Scientist: The target is a DUF86 domain-containing protein from unclassified Collinsella.

Target sequence: MTEPEIEIFHQMLLRCDDIAGKLDYFDVDESLWQHSPYIRDSFLISVSQIGELVSKISPETCRRYFPDIEWQQIRGMRNIIVHVYANVDYDIVWDVVNEEAPKLKQTLLKNDDIRREYESTLVVEEDIEEDILGYFGALDPIVGDGADGRIPQDGNRP

Starting minibinder: SLPLSPEAQKFFDEFVKEVGVDEMPGTLEAAGRALKEARKMDAFKNLSDEDKLAFKLNMIDLVMNR

This is the structural model for those sequences.
């Protein structure tokens, strides 16, 4: 497996983490999912990004290292971005978000090279959520990493 | 978005003012931050399931529609 391919799998793990983080951040359940197009569209983007990343990996690499993954299903996720908005099956997206993305992450982390790359970039503290909220302003250290987003003024958190 | 009960509406309005939600960026991430803080509060935890859902939807709509 080449270094560029390891990096692409690493990016897929980061997109799985974005999904998990957003599920927790909003406390997303089926009721919120069904009522909020903003929530659904945010996860649709994340799912589609995973599908795009798979298109950058040779099918031979996918079969060699992860023969048990249904790669054709994952590649199909990239087409979600270009849908005409009338035909997205959000029940499928819901299943990907809650079941398939966590399974994909678990499976990818079984490869030692991918796992080491992923672990080398983690900020390993109980305060990963602290880093997210810390990025949004000089908040107490209990908040975690959001990569980007808005930087609130140094208003204390309520 | 769904209507809040009168008691939940009062809490929502007080939370918005106290936190300064109307001064936050109009992003889904800002809405999520506000909701994560609200979920820590007993006033939120004691809401009915219907009012919890309505609170989340009203918060998301408030932040995103500015």
């Amino acid at each position: 497996m080449t270094e560029p391919e390891i990096e692409i799998f690493h990016q897929m793990l980061l997109r799985c983490d974005d999904i998990a983080g957003k599920l927790d951040y909003f406390d997303v359940d089926e009721s919120l999912w069904q009522h909020s197009p903003y929530i659904r569209d945010s996860f649709l983007i994340s799912v589609s990004q995973i599908g795009e990343l798979v298109s950058k990996i040779s099918p031979e690499t996918c079969r060699r290292y992860f023969p048990d993954i249904e790669w054709q299903q994952i590649r199909g996720m990239r087409n979600i971005i270009v849908h005409v908005y009338a035909n997205v099956d959000y029940d499928i997206v819901w299943d990907v978000v809650n079941e398939e993305a966590p399974k994909l992450k678990q499976t990818l982390l079984k490869n030692d090279d991918i796992r080491r790359e992923y672990e080398s970039t983690l900020v390993v503290e109980e305060d990963i959520e602290e880093d997210i909220l810390g990025y949004f302003g000089a908040l107490d250290p209990i908040v975690g990493d959001g990569a980007d987003g808005r930087i609130p003024q140094d208003g204390n958190r309520p | 978005s769904l209507p809040l009960s009168p008691e939940a509406q009062k809490f929502f309005d007080e939370f918005v003012k106290e936190v300064g939600v109307d001064e936050m960026p109009g992003t889904l991430e800002a809405a999520g931050r506000a909701l994560k803080e609200a979920r820590k509060m007993d006033a939120f935890k004691n809401l009915s399931d219907e009012d919890k859902l309505a609170f989340k939807l009203n918060m998301i709509d408030l932040v995103m529609n500015r």

Colleague: Every structure and binding verdict here is a prediction from modelled interfaces, with nothing measured.

Scientist: The first variant makes A31G and I60A in the binder. A31 grazes target F26, and I60 rests against target Y38 and I39. Is that a predicted gain or loss for binding?

Colleague: A predicted loss, so the start remains the incumbent. The binder shifts, and A60 reaches target F26 but neither former partner. Alanine probably leaves that hydrophobic patch underfilled, and glycine may also loosen helix 2.

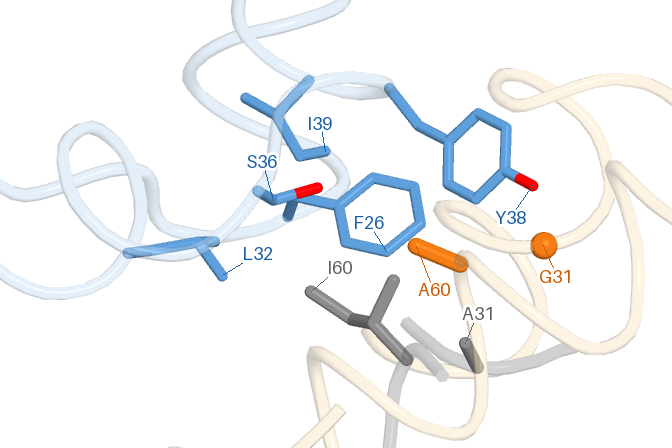
Binder I60A and A31G near target F26, Y38 and I39, with old side chains gray, new ones orange and target residues blue. Each close-up shows one of several predicted models, with close polar atoms joined by dashes; only those that persist from model to model count as bonds in the text.

Scientist: Next come M24Y and K36A. Loop residue M24 has no steady contact, while K36 lies against target Y25 and forms salt bridges with target D24 and E129. Is this predicted to bind better than the incumbent?

Colleague: Yes, and it becomes the incumbent. The pose shifts, A36 only brushes target Y25, and binder Y24 finds no steady partner. The contacts don't explain the gain, but those salt bridges appear dispensable.

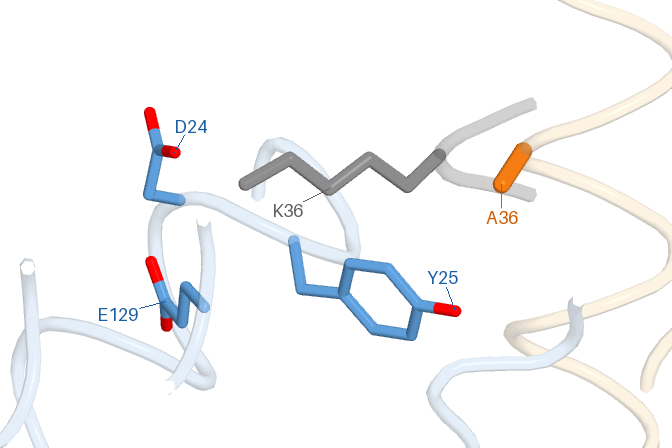
Binder K36A with target D24, Y25 and E129.

Scientist: L28 in helix 2 sits against target F26, Y38 and I39, and M59 has no lasting contact. True or false: L28V with M59F weakens predicted binding.

Colleague: True, by a lot. V28 trades target I39 for S42, F59 makes no stable contact, and binder L2 leaves target H35. Valine may be too short here, or phenylalanine may disturb the binder's own packing.

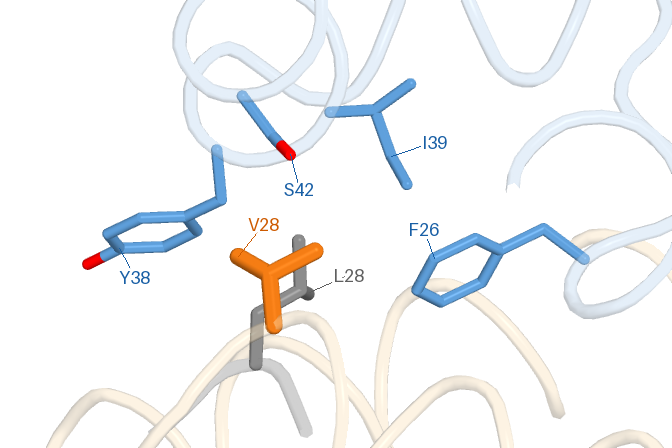
Binder L28V with target F26, Y38, I39 and S42.

Scientist: Take the same L28, and R33, whose backbone hydrogen-bonds to target Y25. True or false: L28H with R33L would cost some predicted binding.

Colleague: True, and the cost is large. No reliable pose emerges, so there are no new contacts to read. A polar histidine plausibly suits that hydrophobic patch poorly, though R33L could contribute.

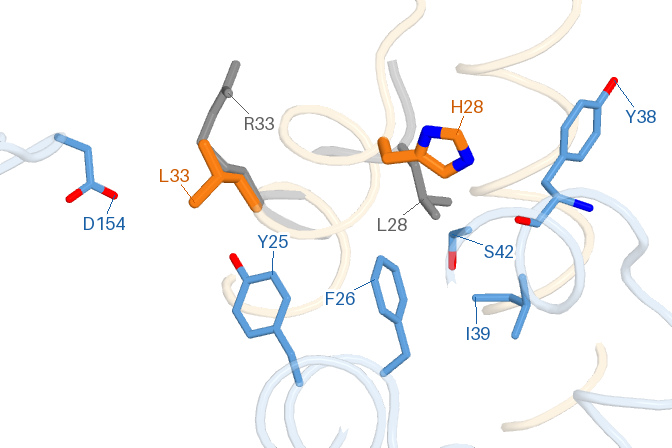
Binder L28H and R33L with target Y25, F26, Y38 and I39.

Scientist: Would R33P with L57W be a gain or a loss? R33 has that backbone bond, and L57 in helix 4 touches target L32, H35 and S36.

Colleague: A large predicted loss, with the binder's placement uncertain. Proline lacks a backbone NH and tends to disrupt helices, while tryptophan may be too bulky for leucine's space.

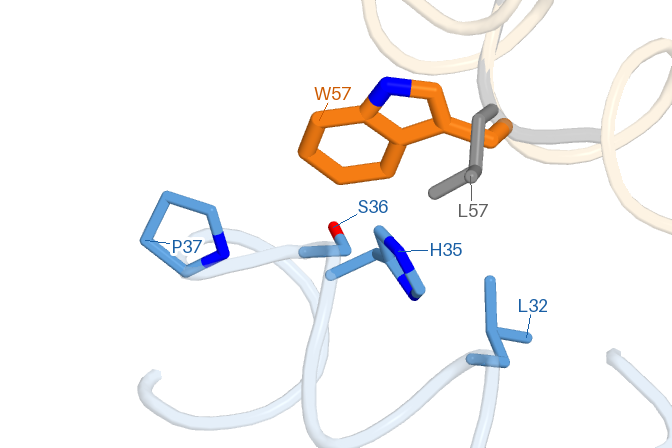
Binder L57W with target L32, H35 and S36.

Scientist: Near the binder's ends, L2 leans on target H35 and N65 hydrogen-bonds to target Y38. Do L2N and N65Y make a better binder in the model?

Colleague: No, it is predicted to be much poorer. Y65 keeps the hydrogen bond and adds packing on target Y38, but N2 loses target H35. That points toward the missing leucine, without isolating it.

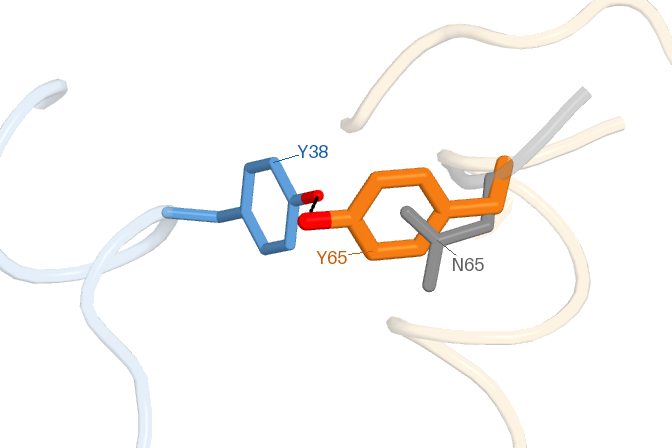
Binder N65Y with target Y38.

Scientist: L57 covers target L32, H35 and S36, and I60 covers target Y38 and I39. True or false: L57R with I60L makes a weaker predicted binder.

Colleague: True, far weaker, and no dependable pose is found. Arginine would bring a charge into a largely nonpolar contact, and leucine's different branching may fit less well than isoleucine's.

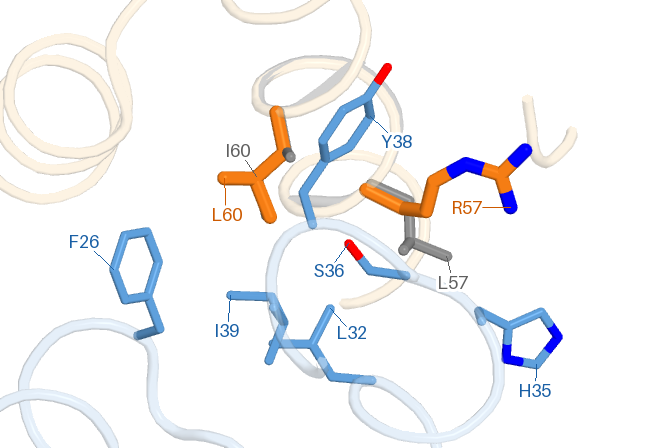
Binder L57R and I60L with target L32, H35, S36, Y38 and I39.

Scientist: M64 packs against target Y38, the residue N65 bonds to. True or false: M64L with N65S would give up some predicted binding.

Colleague: True. L64 still touches target Y38, but S65 loses the hydrogen bond, perhaps because serine is too short. Binder L28 also slips off target I39.

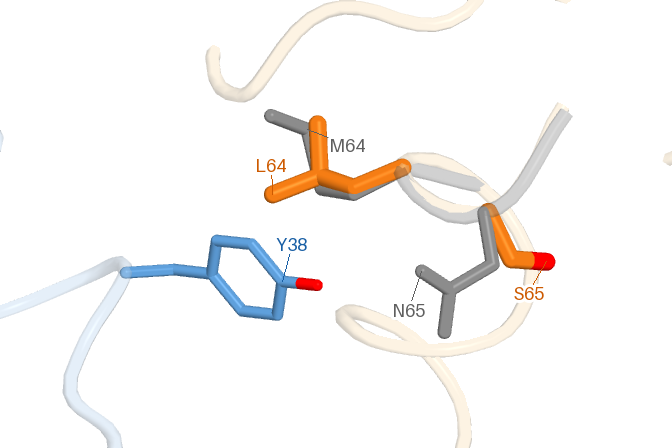
Binder M64L and N65S with target Y38.

Scientist: In helix 2, R33 has its backbone bond to target Y25, and L35 touches target F26. Are R33V and L35V together a gain or a loss?

Colleague: A predicted gain, giving a new incumbent. V33 nestles among target Y25, E129, I132 and L133, and V35 keeps target F26. Binder A31 now packs against F26 too, A36 bonds backbone to backbone with target Y25, and R39 bonds to target D24's backbone. The smaller side chains probably let the helix settle closer, although binder K56 loses its salt bridge to target D27.

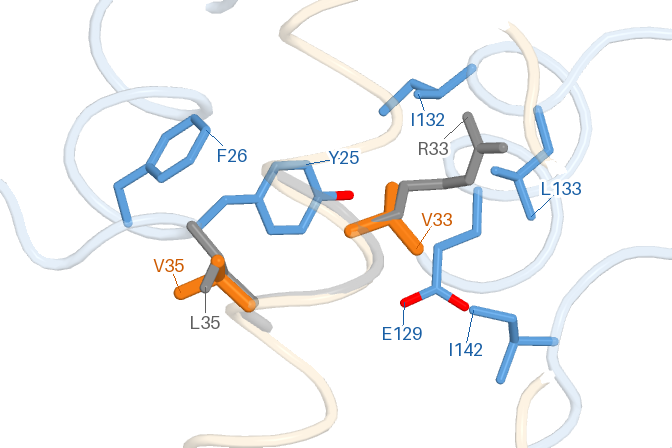
Binder R33V and L35V with target Y25, F26, E129, I132 and L133.

Scientist: Now V35 touches target F26, and I60 touches target F26, Y38 and I39. Is a variant with V35L and I60F expected to outbind the incumbent?

Colleague: No, its predicted binding is much poorer. F60 adds target S36, but binder L35 and A31 lose target F26, and L28 loses target Y38 and I39. The added bulk seems to push helix 2 off the patch.

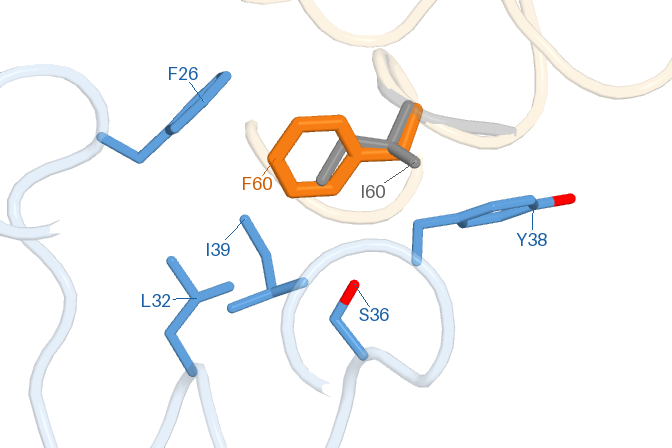
Binder I60F with target F26, S36, Y38 and I39.

Scientist: Loop residue E23 has no steady partner, and V35 has target F26. True or false: E23L with V35M lowers predicted binding.

Colleague: True, sharply. Neither new residue holds a contact, binder A31 leaves target F26, and A36 loses its backbone bond to target Y25. A long side chain at binder position 35 probably prevents the close fit that came with the valines.

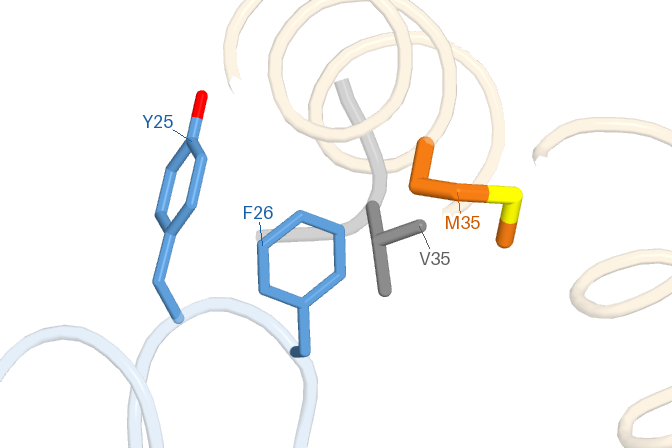
Binder V35M with target Y25 and F26.

Scientist: E14 in helix 1 makes no stable contact, while V33 meets target Y25, E129, I132 and L133. True or false: E14K with V33I would cost binding.

Colleague: False; predicted binding is retained, and the incumbent stays. K14 finds no partner, and I33 keeps only target Y25. The contacts don't explain why that costs so little, though isoleucine does share valine's branching near the backbone.

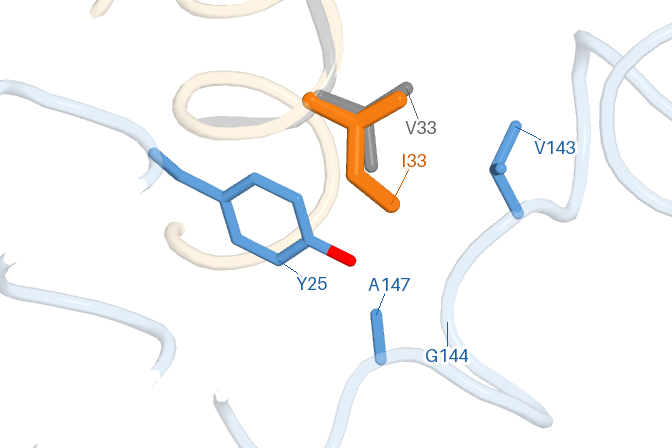
Binder V33I with target Y25, V143, G144 and A147.

Scientist: Neither E14 nor E18 in helix 1 steadily touches the target. Would E14Y with E18S be a gain or a loss?

Colleague: Neither, by prediction, so the incumbent stands. The new residues also lack lasting contacts, which suggests these positions matter little to the interface.

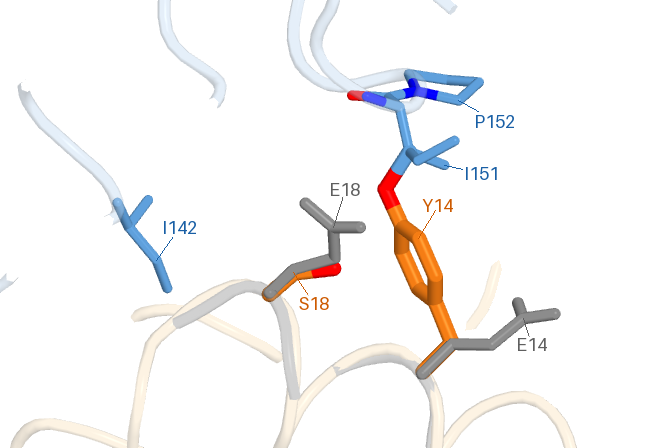
Binder E14Y and E18S with target I142, I151 and P152.

Scientist: In the incumbent, binder Y24 now lies against target L133, and I60 against target F26, Y38 and I39. Do Y24S and I60F improve predicted binding?

Colleague: No, it is far poorer, with no trustworthy pose. Serine cannot offer tyrosine's broad ring to a leucine, and phenylalanine may again crowd binder position 60.

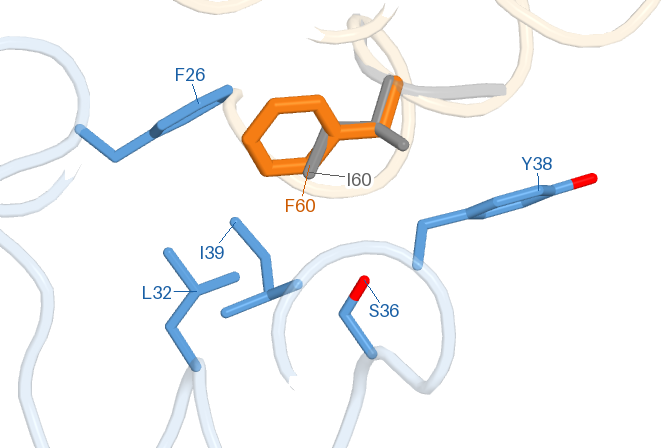
Binder I60F with target F26, Y38 and I39.

Scientist: A36 touches target Y25 and shares a backbone bond with it, and I60 has those same partners. True or false: A36W with I60Y weakens predicted binding.

Colleague: True, greatly. W36 reaches target Y25 and L133 but loses the backbone bond. Y60 keeps target Y38 and I39, yet it loses target F26, as do binder A31, V35 and K56. The large rings likely hold the surfaces apart.

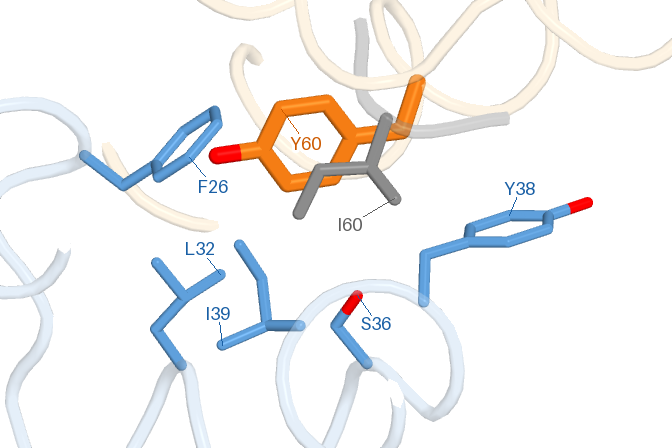
Binder I60Y with target F26, Y38 and I39.

Scientist: L28 contacts target F26, Y38 and I39, and loop residue M41 has no steady contact. True or false: L28I with M41S would sacrifice some binding.

Colleague: False; it gains predicted binding and becomes the incumbent. I28 keeps those partners and adds target S42, while S41 has none. Isoleucine may combine valine's reach toward S42 with enough length to hold I39, though M41S could also help.

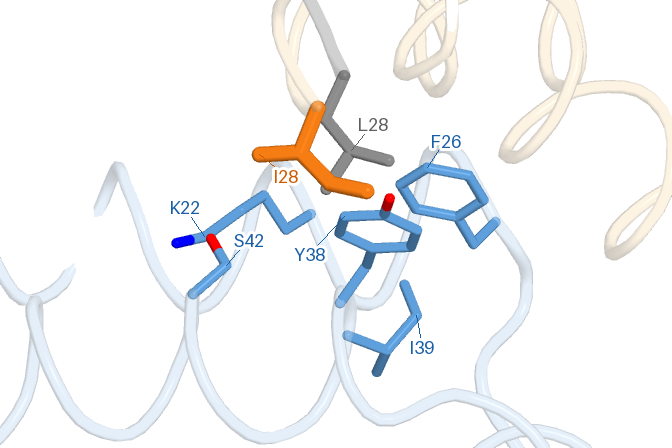
Binder L28I with target F26, Y38, I39 and S42.

Scientist: V33 sits among target Y25, E129, I132 and L133, and L53 in helix 4 touches target S31, L32 and H35. Are V33L and L53F a gain or a loss?

Colleague: A large predicted loss. F53 keeps its partners, but L33 loses target Y25 and I132. Binder Y24 and P25 leave target L133, and I28 leaves target I39. New salt bridges form, but binder E37 also nears the like-charged target E129. Either larger side chain may be unseating helix 2.

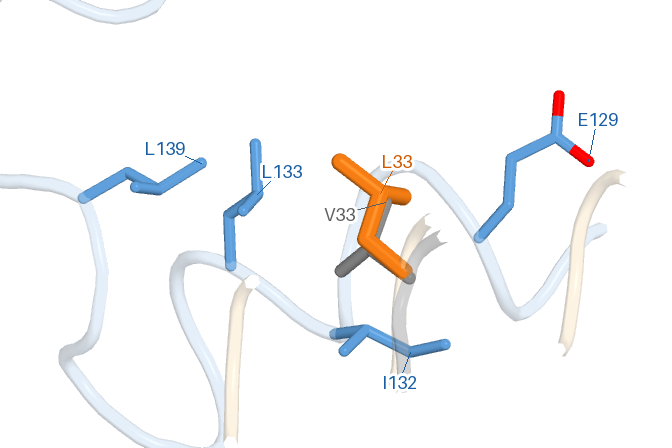
Binder V33L with target E129, I132 and L133.

Scientist: R39 hydrogen-bonds to the backbone of target D24 and Y25, and both packs and pairs its charge with target D27. I60 covers target F26, Y38 and I39. Do R39K and I60R give a better predicted binder?

Colleague: No, a much poorer one, in a different pose. K39 keeps only the salt bridge, and R60 leaves the hydrophobic patch for target Y25. Lysine probably cannot reproduce arginine's spread of hydrogen bonds, and a charge likely suits that patch poorly.

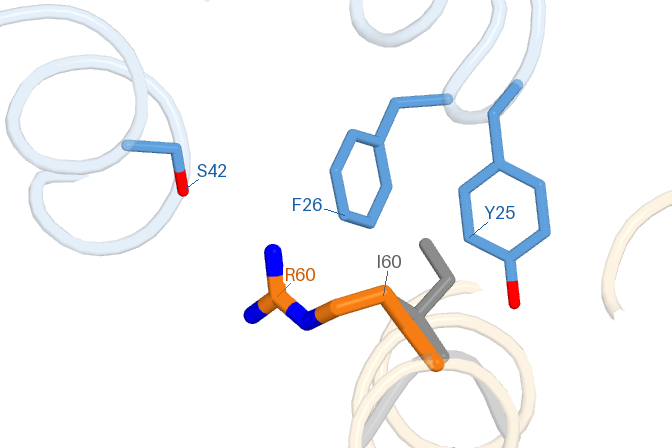
Binder I60R with target Y25, F26 and S42.

Scientist: Which design is best overall?

Colleague: The one carrying M24Y, L28I, R33V, L35V, K36A and M41S. It is predicted to bind far better than the start, with a confidently modelled interface.

Final minibinder: SLPLSPEAQKFFDEFVKEVGVDEYPGTIEAAGVAVAEARKSDAFKNLSDEDKLAFKLNMIDLVMNR

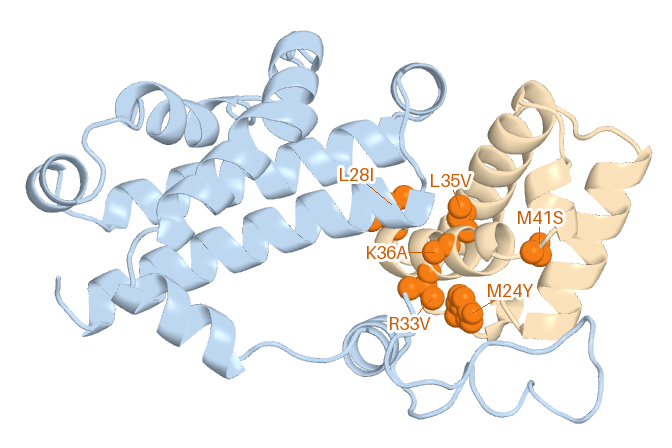
The final complex, with the target pale blue, the binder pale orange and side chains that differ from the start as orange spheres.

Scientist: What does this target want from a binder?

Colleague: The predictions favor a close hydrophobic fit around target F26, Y38 and I39, with isoleucine at binder positions 28 and 60. Every variant that replaces I60 fares worse, though replacements always come in pairs, so individual effects remain inferences.

Along helix 2, they favor compact side chains: valine or isoleucine at 33, valine at 35, and alanine at 31 and 36, lying close to target Y25 and F26. Binder R39 ties down the backbone of target D24 and Y25 and pairs with target D27. Around the edges, they favor keeping binder L2, L53 and L57 on the target's S31 to S36 stretch, Y24 on target L133, and M64 and N65 on target Y38.

They disfavor large rings at binder positions 36, 57 and 60, charges in the hydrophobic contacts, longer side chains at 35, and leucine or proline at 33. Binder positions 14 and 18 appear tolerant, and extra salt bridges seem to count for less than a snug fit.